Fitting an antibody to a helical face of YoeB

A lysine stands on one helix of the bacterial protein YoeB, a putative mRNA interferase, its charged tip beside a patch of nonpolar side chains. Our binder, an antibody Fv, is modelled against this mixed surface. Every structure here is computed, and every binding outcome is a prediction drawn from those structures, with nothing measured.

The target sequence: MMIETDKESEEYTFEYTKKYASDIVLHKKSGQKKLLDKIASFLEELSQHPITGTGQVEPLKGYSERNVYSRRIDKKHRLIYEVFEDKKRVALLSAYGHYDE

The starting binder: VH: EVQLVESGGVVVQPGGSLRLSCAASGFTFSRYDMSWVRQAPGKGLEWVSLIRRDDGSTYYADSVKGRFTISRDNSKNSLYLQMSSLRAEDTALYYCASARQITLLPFSYALDVWGKGTTVTVSS VL: DIQMTQSPSSLSASVGDRVTITCQASQVDDNSLNWYQQKPGKAPKLLIYDDWRLRTGVPSRFSGSGSGTDFTFTISSLQPEDIATYYCQQSLNYLLTFGPGTKVDIK

This is the structural model for those sequences.
Amino acid sequence: MMIETDKESEEYTFEYTKKYASDIVLHKKSGQKKLLDKIASFLEELSQHPITGTGQVEPLKGYSERNVYSRRIDKKHRLIYEVFEDKKRVALLSAYGHYDE
Amino acid sequence: EVQLVESGGVVVQPGGSLRLSCAASGFTFSRYDMSWVRQAPGKGLEWVSLIRRDDGSTYYADSVKGRFTISRDNSKNSLYLQMSSLRAEDTALYYCASARQITLLPFSYALDVWGKGTTVTVSS
Amino acid sequence: DIQMTQSPSSLSASVGDRVTITCQASQVDDNSLNWYQQKPGKAPKLLIYDDWRLRTGVPSRFSGSGSGTDFTFTISSLQPEDIATYYCQQSLNYLLTFGPGTKVDIK
Repeated sequence: MMIETDKESEEYTFEYTKKYASDIVLHKKSGQKKLLDKIASFLEELSQHPITGTGQVEPLKGYSERNVYSRRIDKKHRLIYEVFEDKKRVALLSAYGHYDE
Repeated sequence: EVQLVESGGVVVQPGGSLRLSCAASGFTFSRYDMSWVRQAPGKGLEWVSLIRRDDGSTYYADSVKGRFTISRDNSKNSLYLQMSSLRAEDTALYYCASARQITLLPFSYALDVWGKGTTVTVSS
Repeated sequence: DIQMTQSPSSLSASVGDRVTITCQASQVDDNSLNWYQQKPGKAPKLLIYDDWRLRTGVPSRFSGSGSGTDFTFTISSLQPEDIATYYCQQSLNYLLTFGPGTKVDIK
């Protein structure tokens, strides 16, 4: 029957930073469809449960006062995001490169 | 099961006012942005307005700005379009649609669930 | 506002033919483009979002491609049930714009 449905509630909204948006454009220009599909699946999870799920979710060191996490896109790239639980928002910080800093 | 049902379309004179309603069922209405789209007889789709779920921000096509007001009542699972200063060119079938931000980039919407529409005729 | 054009405005093809529709935006915004099908007397239906991604349940004969200002929608093998008008749609800063539509008929 249907594998996915539109009936799932979204709970978190996204804040798209300029850095994240430019990273997505770079991946589009590089023809990275599998990578972009992976990021899309992460956003679906982030809208419902931002600190659990696929991609080896890890809180980032060096952001001790901020709730910043990473998910592994592939060996070169990570999705970096910050969770604002009080506002039910996820800020998408970057999607290019591999760094904790 | 997921359903949007528009109502309130009637014949109205130019310069008149009309309020359209859209009743939502089968999903959590408050979690979706909502939009109105219209289609004049024999013509294409024309986006009219959108209202955000989180902060209630509203956006309008230039053709209706200042004359139409979109609003929502989450407690009633309902979307509204208050139309005023109606003109002949506002004659159309008006659809209610749920808008999803399902893209990788900001400010992009796809209109996922659609109602069957309600007809507004502006005629003297 | 983004202005959008579609080509052709209408077409007729045989069952099994490959059908191609183009959509052009007046400016580059790197945002996503969506495609809708509207059968006569029915509400529109979302087929493709994010340029190439098929909505769940949409047959694989439908596809989308393109970037920047130029986008293409393809039906790889036209079926009788594909008689409809097809619309592209883009959004910029929460404002949505539809293309004028392409009517597809069977010969």

Numbering is sequential along each chain. Binder residues are marked HC or LC, for heavy or light chain, and unmarked residues belong to the target. Each variant is made from the best design so far, the template, and compared with it.

At the start, the HC CDR3 loop lies along Tyr16 and Tyr20, with HC Leu104 against Ile24, Leu36, Ile39 and Ala40. LC Asp51 pairs with that lysine, Lys28, and LC Arg53 with Asp37.

The first variant puts lysine in place of LC Arg53, in CDR2, and is predicted to reduce affinity. The arginine forms a salt bridge with Asp37. Lysine keeps the charge with less reach, but the complex cannot be placed reliably, so its contacts are unknown.

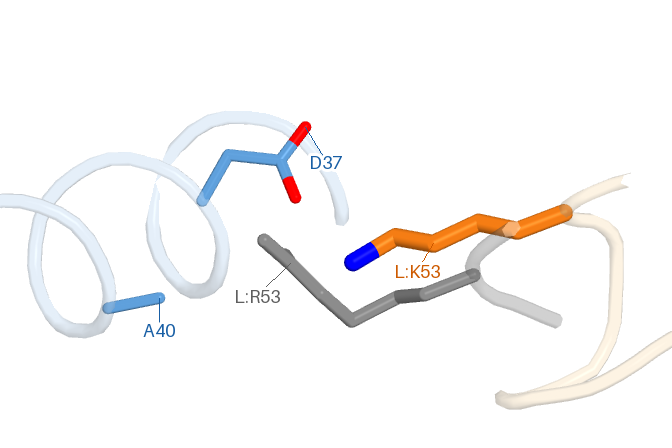
Lysine in place of LC Arg53 near Asp37 and Ala40, with the old side chain gray, the new one orange and target residues blue. Dashes in these pictures mark polar contacts in a single prediction; the text counts only contacts that most of the models share.

With glutamate in place of HC Gly26, the modelled complex appears as stable as the template. The binder shifts somewhat, but neither residue at this CDR1 position keeps in touch with YoeB.

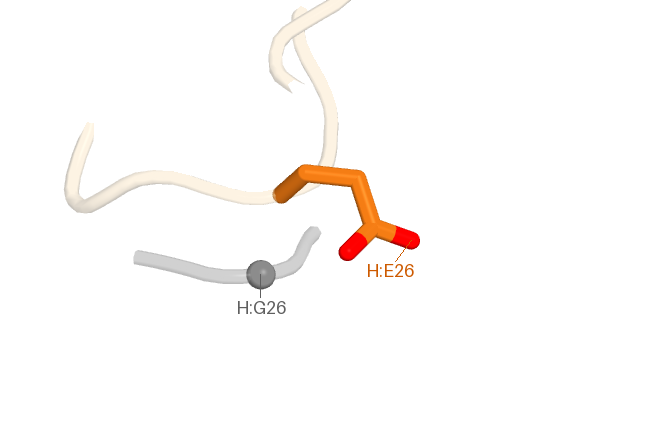
Glutamate in place of HC Gly26, with no target residue close enough to draw.

Combining glutamate in place of LC Asp51 with lysine in place of LC Arg53 lowers predicted affinity. Both mutations preserve charge while altering side chains that bridge to Lys28 and Asp37. The placement is again uncertain, and since the lysine alone does likewise, we learn little about the glutamate.

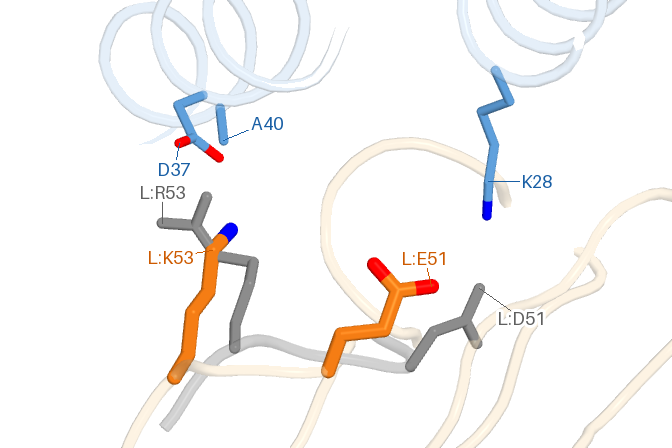
Glutamate in place of LC Asp51 and lysine in place of LC Arg53, with Lys28, Asp37 and Ala40.

Next come leucine in place of HC Thr103, threonine in place of HC Leu104 and leucine in place of LC Asp30, a set predicted to enhance affinity greatly. HC Leu103 keeps the backbone hydrogen bond to Tyr16 and adds packing against Phe14, Leu43 and Glu44. HC Thr104 still bonds to Tyr20 but gives up Ile24 and Leu36. LC Leu30 covers Ala21 as well as Val25.

As the binder shifts, LC Asn31 gains a backbone hydrogen bond to Lys28, and HC Leu105 leaves Ala21 and Ile24. Matching leucines to nonpolar surface plausibly helps, though no mutation can be credited separately. All three enter the template.

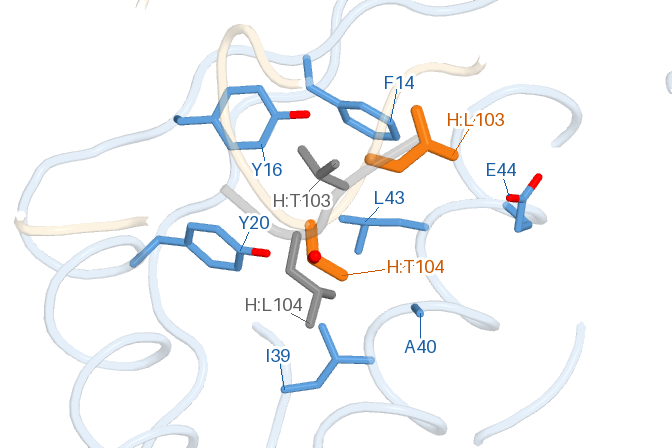
Leucine in place of HC Thr103 and threonine in place of HC Leu104, with Phe14, Tyr16, Tyr20 and Leu43 among their neighbors.

Carrying valine in place of HC Tyr32 and tyrosines in place of HC Gln101 and LC Leu30, the complex is predicted to be less stable. The valine loses the old ring's contact with Ile3, and HC Tyr101 only grazes Tyr16, as glutamine did. LC Tyr30 keeps Val25 but loses Ala21. Either loss could matter, even though HC Leu105 regains Ile24.

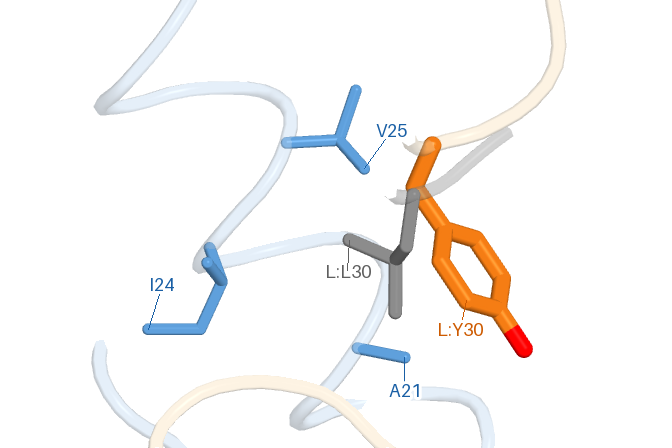
Tyrosine in place of LC Leu30, beside Ala21, Ile24 and Val25.

Predicted affinity drops sharply with tyrosine in place of LC Asp50. In the template this CDR2 aspartate forms a salt bridge with Lys28, whereas the ring merely brushes Lys28 and Leu36. The lysine apparently needs an opposite charge here more than extra bulk.

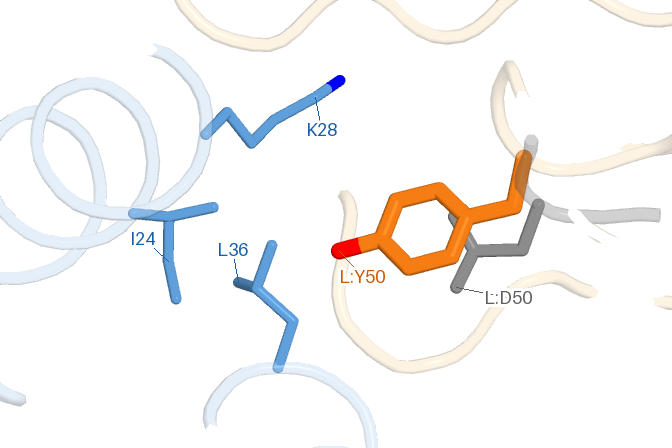
Tyrosine in place of LC Asp50, with Ile24, Lys28 and Leu36.

Isoleucine in place of HC Thr104, together with lysine in place of LC Arg53, is predicted to enhance affinity, and both are carried forward. The isoleucine retains the backbone bond to Tyr20 and contact with Ile39, though not Ala40. The lysine now bridges to Asp37, while LC Trp52 loses Leu36 as the binder shifts.

These contacts do not explain the gain. Isoleucine may suit the nonpolar surroundings better than threonine, but the mutations are not separated. The same lysine fared worse in the starting design, a reminder that context matters.

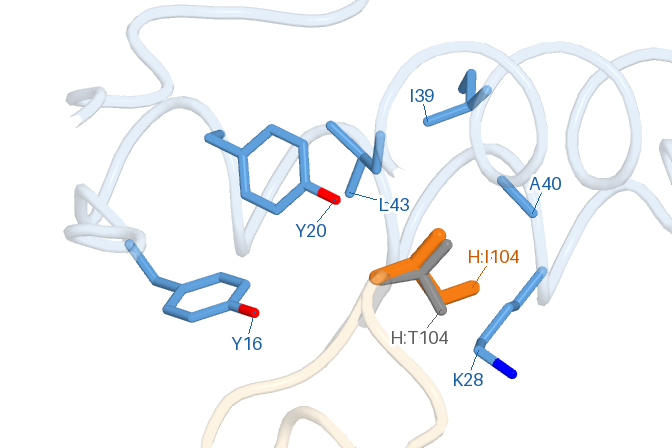
Isoleucine in place of HC Thr104, with neighbors including Tyr20, Ile39 and Ala40.

With isoleucine in place of HC Leu105, alanine in place of HC Pro106 and histidine in place of LC Asp29, the modelled complex appears less stable. The binder docks differently: HC Ile105 bonds through its backbone to Tyr20 instead of Tyr16 and meets Ile39, Ala40 and Leu43. The alanine hardly reaches Tyr16, where proline packed, while the histidine settles against Val25. Removing a rigid proline may let the loop slip, though any of the three could be responsible.

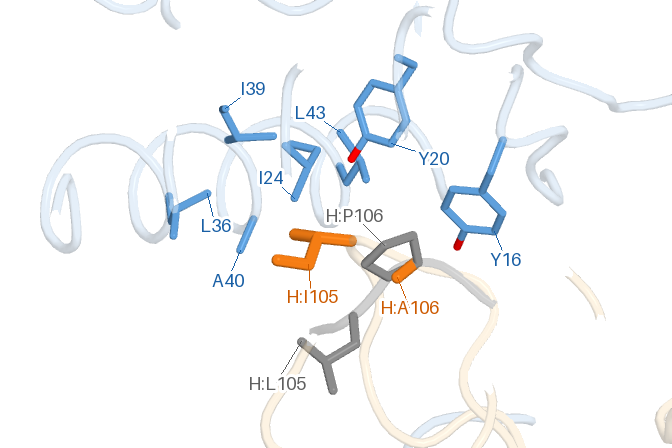
Isoleucine in place of HC Leu105 and alanine in place of HC Pro106 near Tyr16, Tyr20 and Ile39, with the old binder laid onto the new pose.

Phenylalanine in place of LC Ser32 brings a large fall in predicted affinity. The serine just reaches Lys28, and the ring packs against it, but the binder moves. HC Arg53 loses its salt bridge with Glu11, HC Leu105 its bond to Tyr16 and LC Leu30 its contact with Ala21. New CDR3 packing on Ile24 and Leu36 apparently cannot compensate.

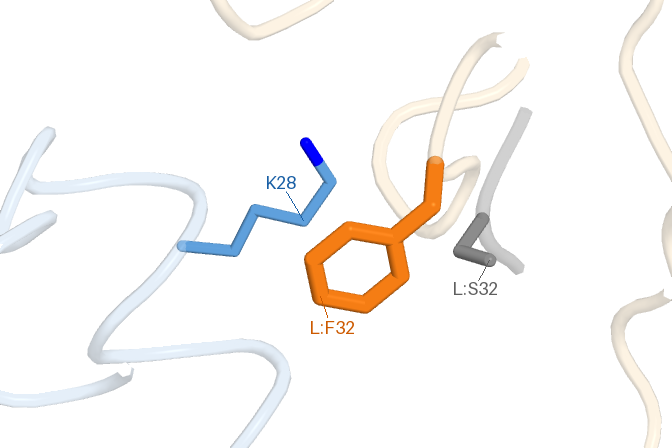
Phenylalanine in place of LC Ser32, beside Lys28.

Isoleucine in place of HC Leu103, paired with tyrosine in place of LC Leu30, is predicted to reduce affinity. The isoleucine keeps the leucine's partners and adds Ala40. In this template LC Leu30 spans Ala21, Ile24, Val25 and Lys28, but tyrosine holds only Ala21 and Val25, and HC Leu105 loses its bond to Tyr16. Suspicion falls on the tyrosine, without clearing the isoleucine.

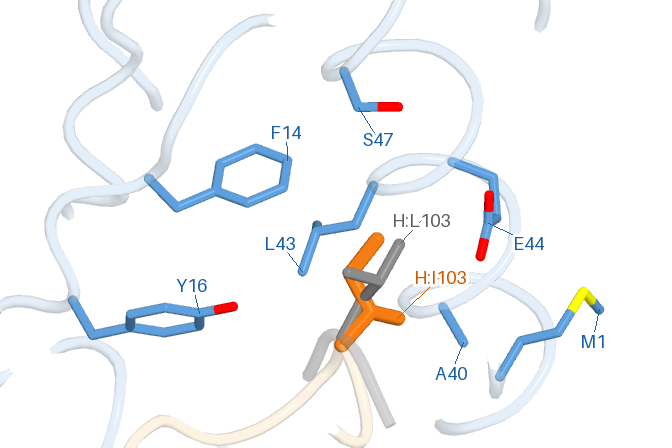
Isoleucine in place of HC Leu103, with neighbors including Phe14, Tyr16, Ala40, Leu43 and Glu44.

Given lysine in place of HC Thr28, the complex appears about as stable in the model. The CDR1 threonine makes no lasting contact, and the lysine only skims Glu8. Opposite charges this loosely associated probably contribute little.

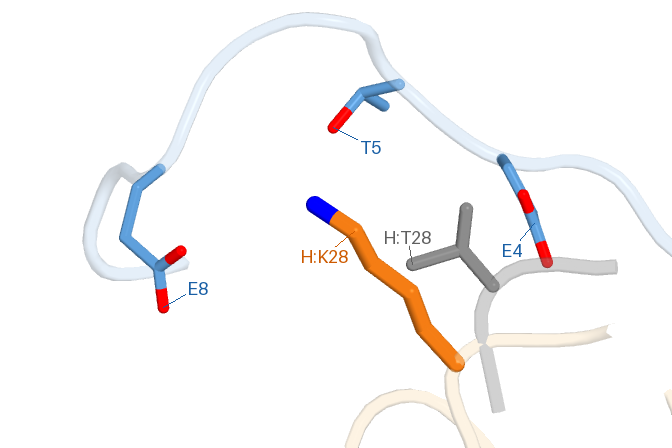
Lysine in place of HC Thr28, near Glu4, Thr5 and Glu8.

With aspartate in place of LC Ser32 and tyrosine in place of LC Lys53, predicted affinity decreases steeply. The aspartate gains a salt bridge with Lys28, while the tyrosine trades the bridge to Asp37 for a hydrogen bond and packing. The binder shifts, breaking the links from HC Arg53 to Glu11, HC Leu105 to Tyr16 and LC Leu30 to Ile24. A new charge pair seems poor payment for these losses.

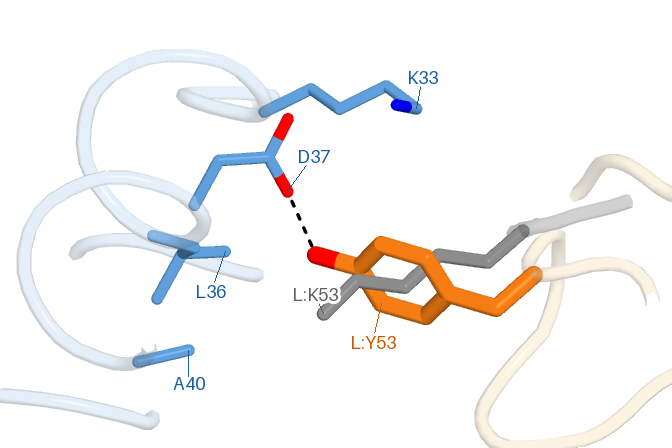
Tyrosine in place of LC Lys53, with Lys33, Leu36, Asp37 and Ala40.

Arginine in place of HC Thr28 is predicted to be neutral. It reaches just far enough to brush Asp6 and, like lysine, forms no salt bridge with this acidic stretch.

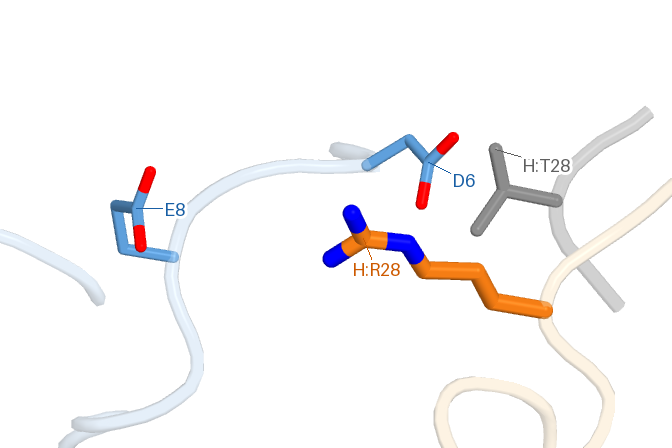
Arginine in place of HC Thr28, near Asp6 and Glu8.

Carrying valine in place of HC Ser30, the modelled complex is about as stable as the template. The serine's faint contact with Glu8 disappears, and a shift brings HC Ile104 against Leu36, with no clear net effect.

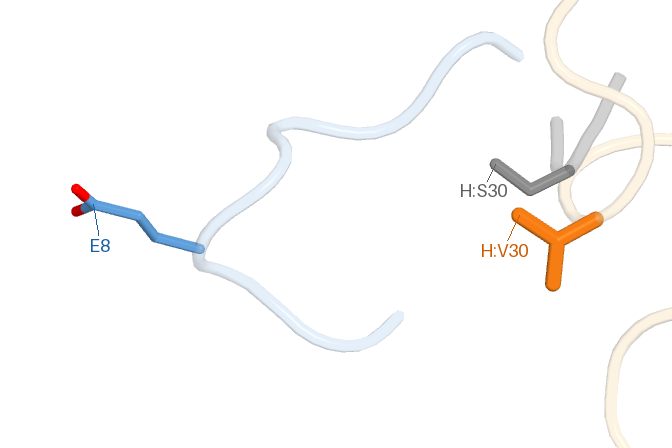
Valine in place of HC Ser30, near Glu8.

Putting leucine in place of HC Ile104 restores the starting residue, and predicted affinity decreases. Leucine keeps Tyr20 and Ile39 and adds Ile24 and Leu36, yet HC Leu105 loses its bond to Tyr16 and LC Leu30 loses Ala21. Isoleucine branches closer to the backbone, which may hold the loop in a shape that better suits its neighbors.

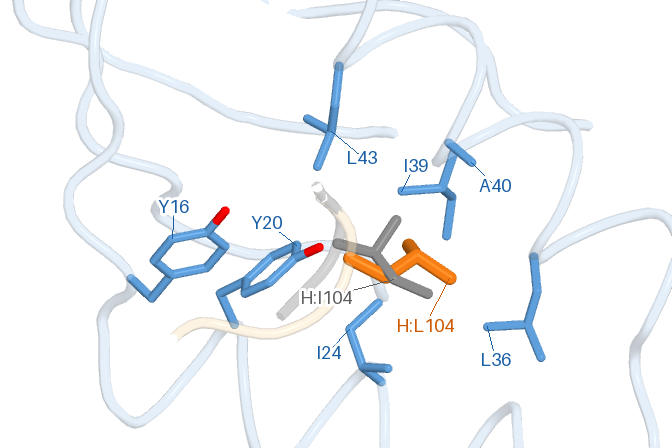
Leucine in place of HC Ile104, with neighbors including Tyr20, Ile24, Leu36 and Ile39.

Asparagine in place of HC Arg53, with phenylalanine in place of LC Leu30, is predicted to reduce affinity greatly. The neutral asparagine gives up the CDR2 salt bridge with Glu11, and the phenylalanine keeps none of the leucine's helix contacts. Both losses are plausible causes, and their shares are unknown.

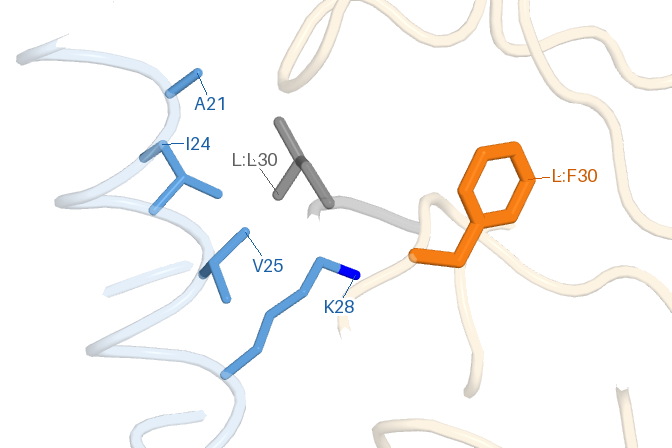
Phenylalanine in place of LC Leu30, with Ala21, Ile24, Val25 and Lys28.

With tyrosine in place of LC Leu30 as the only mutation, the modelled complex appears less stable. Of the leucine's partners only Val25 remains, and the shifted binder loses the bond from HC Leu105 to Tyr16. A flat ring seems to fit this helix less well than leucine, consistent with the other aromatic variants here.

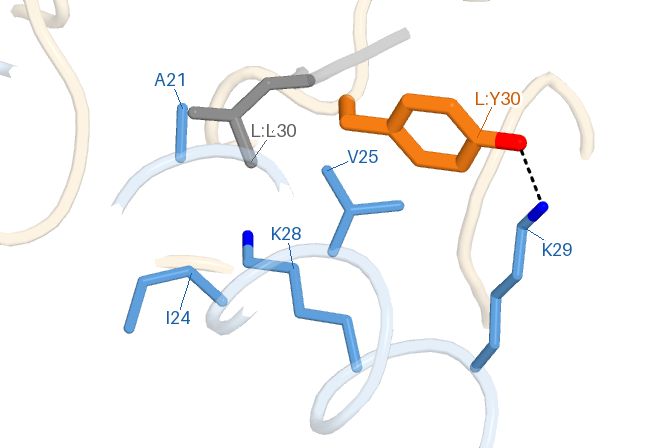
Tyrosine in place of LC Leu30, with Ala21, Ile24, Val25, Lys28 and Lys29.

Valine in place of HC Leu105 increases predicted affinity and joins the template. It gives up the backbone bond to Tyr16, so that bond is evidently dispensable, and only lightly touches Tyr16 and Lys28. Meanwhile HC Ile104 gains Leu36 and the framework residue LC Ser67 meets Lys28. The smaller side chain may let its surroundings settle closer.

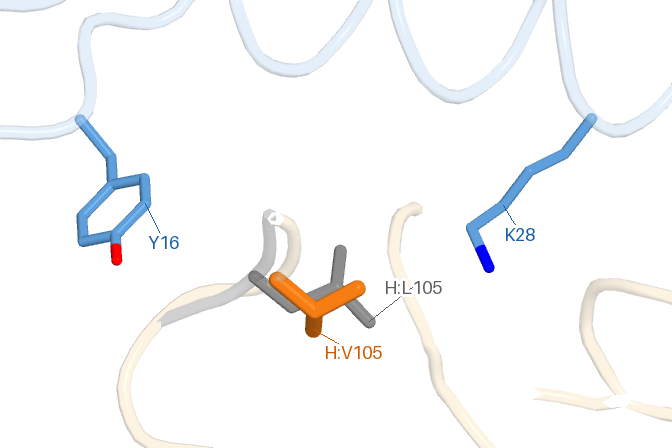
Valine in place of HC Leu105, with Tyr16 and Lys28.

That variant is the best overall, with a confidently modelled interface and far stronger predicted binding than the start. It carries HC Leu103, HC Ile104, HC Val105, LC Leu30 and LC Lys53.

The final binder: VH: EVQLVESGGVVVQPGGSLRLSCAASGFTFSRYDMSWVRQAPGKGLEWVSLIRRDDGSTYYADSVKGRFTISRDNSKNSLYLQMSSLRAEDTALYYCASARQILIVPFSYALDVWGKGTTVTVSS VL: DIQMTQSPSSLSASVGDRVTITCQASQVDLNSLNWYQQKPGKAPKLLIYDDWKLRTGVPSRFSGSGSGTDFTFTISSLQPEDIATYYCQQSLNYLLTFGPGTKVDIK

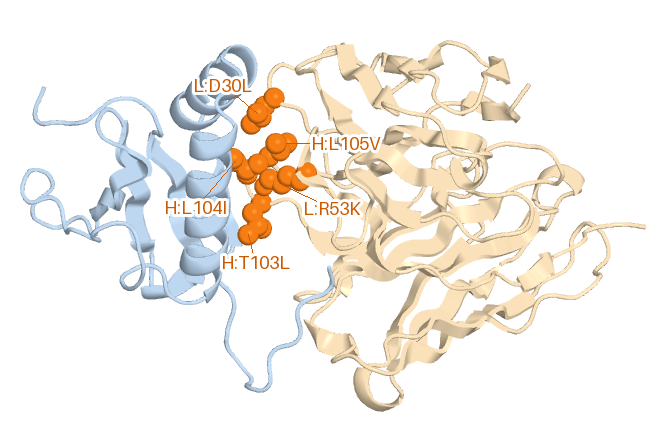
The final complex, with the target pale blue, the binder pale orange and side chains that differ from the start as orange spheres.

The predictions favor aliphatic side chains on YoeB's nonpolar face: leucine at HC 103 against Phe14 and Leu43, isoleucine at HC 104 against Ile24, Leu36 and Ile39, and a compact valine at HC 105. The backbone at HC 103 and HC 104 bonds to Tyr16 and Tyr20, with HC Pro106 resting on Tyr16. Leucine at LC 30 covers the helix from Ala21 to Lys28.

Around that core, the favored design matches charges, with LC Asp50 and LC Asp51 for Lys28, LC Lys53 for Asp37 and HC Arg53 for Glu11. The mutations tried at HC 26, HC 28 and HC 30 offer little. The predictions argue against aromatic rings at LC 30, LC 32 and LC 50, and against adding a local contact at the expense of established packing and salt bridges elsewhere.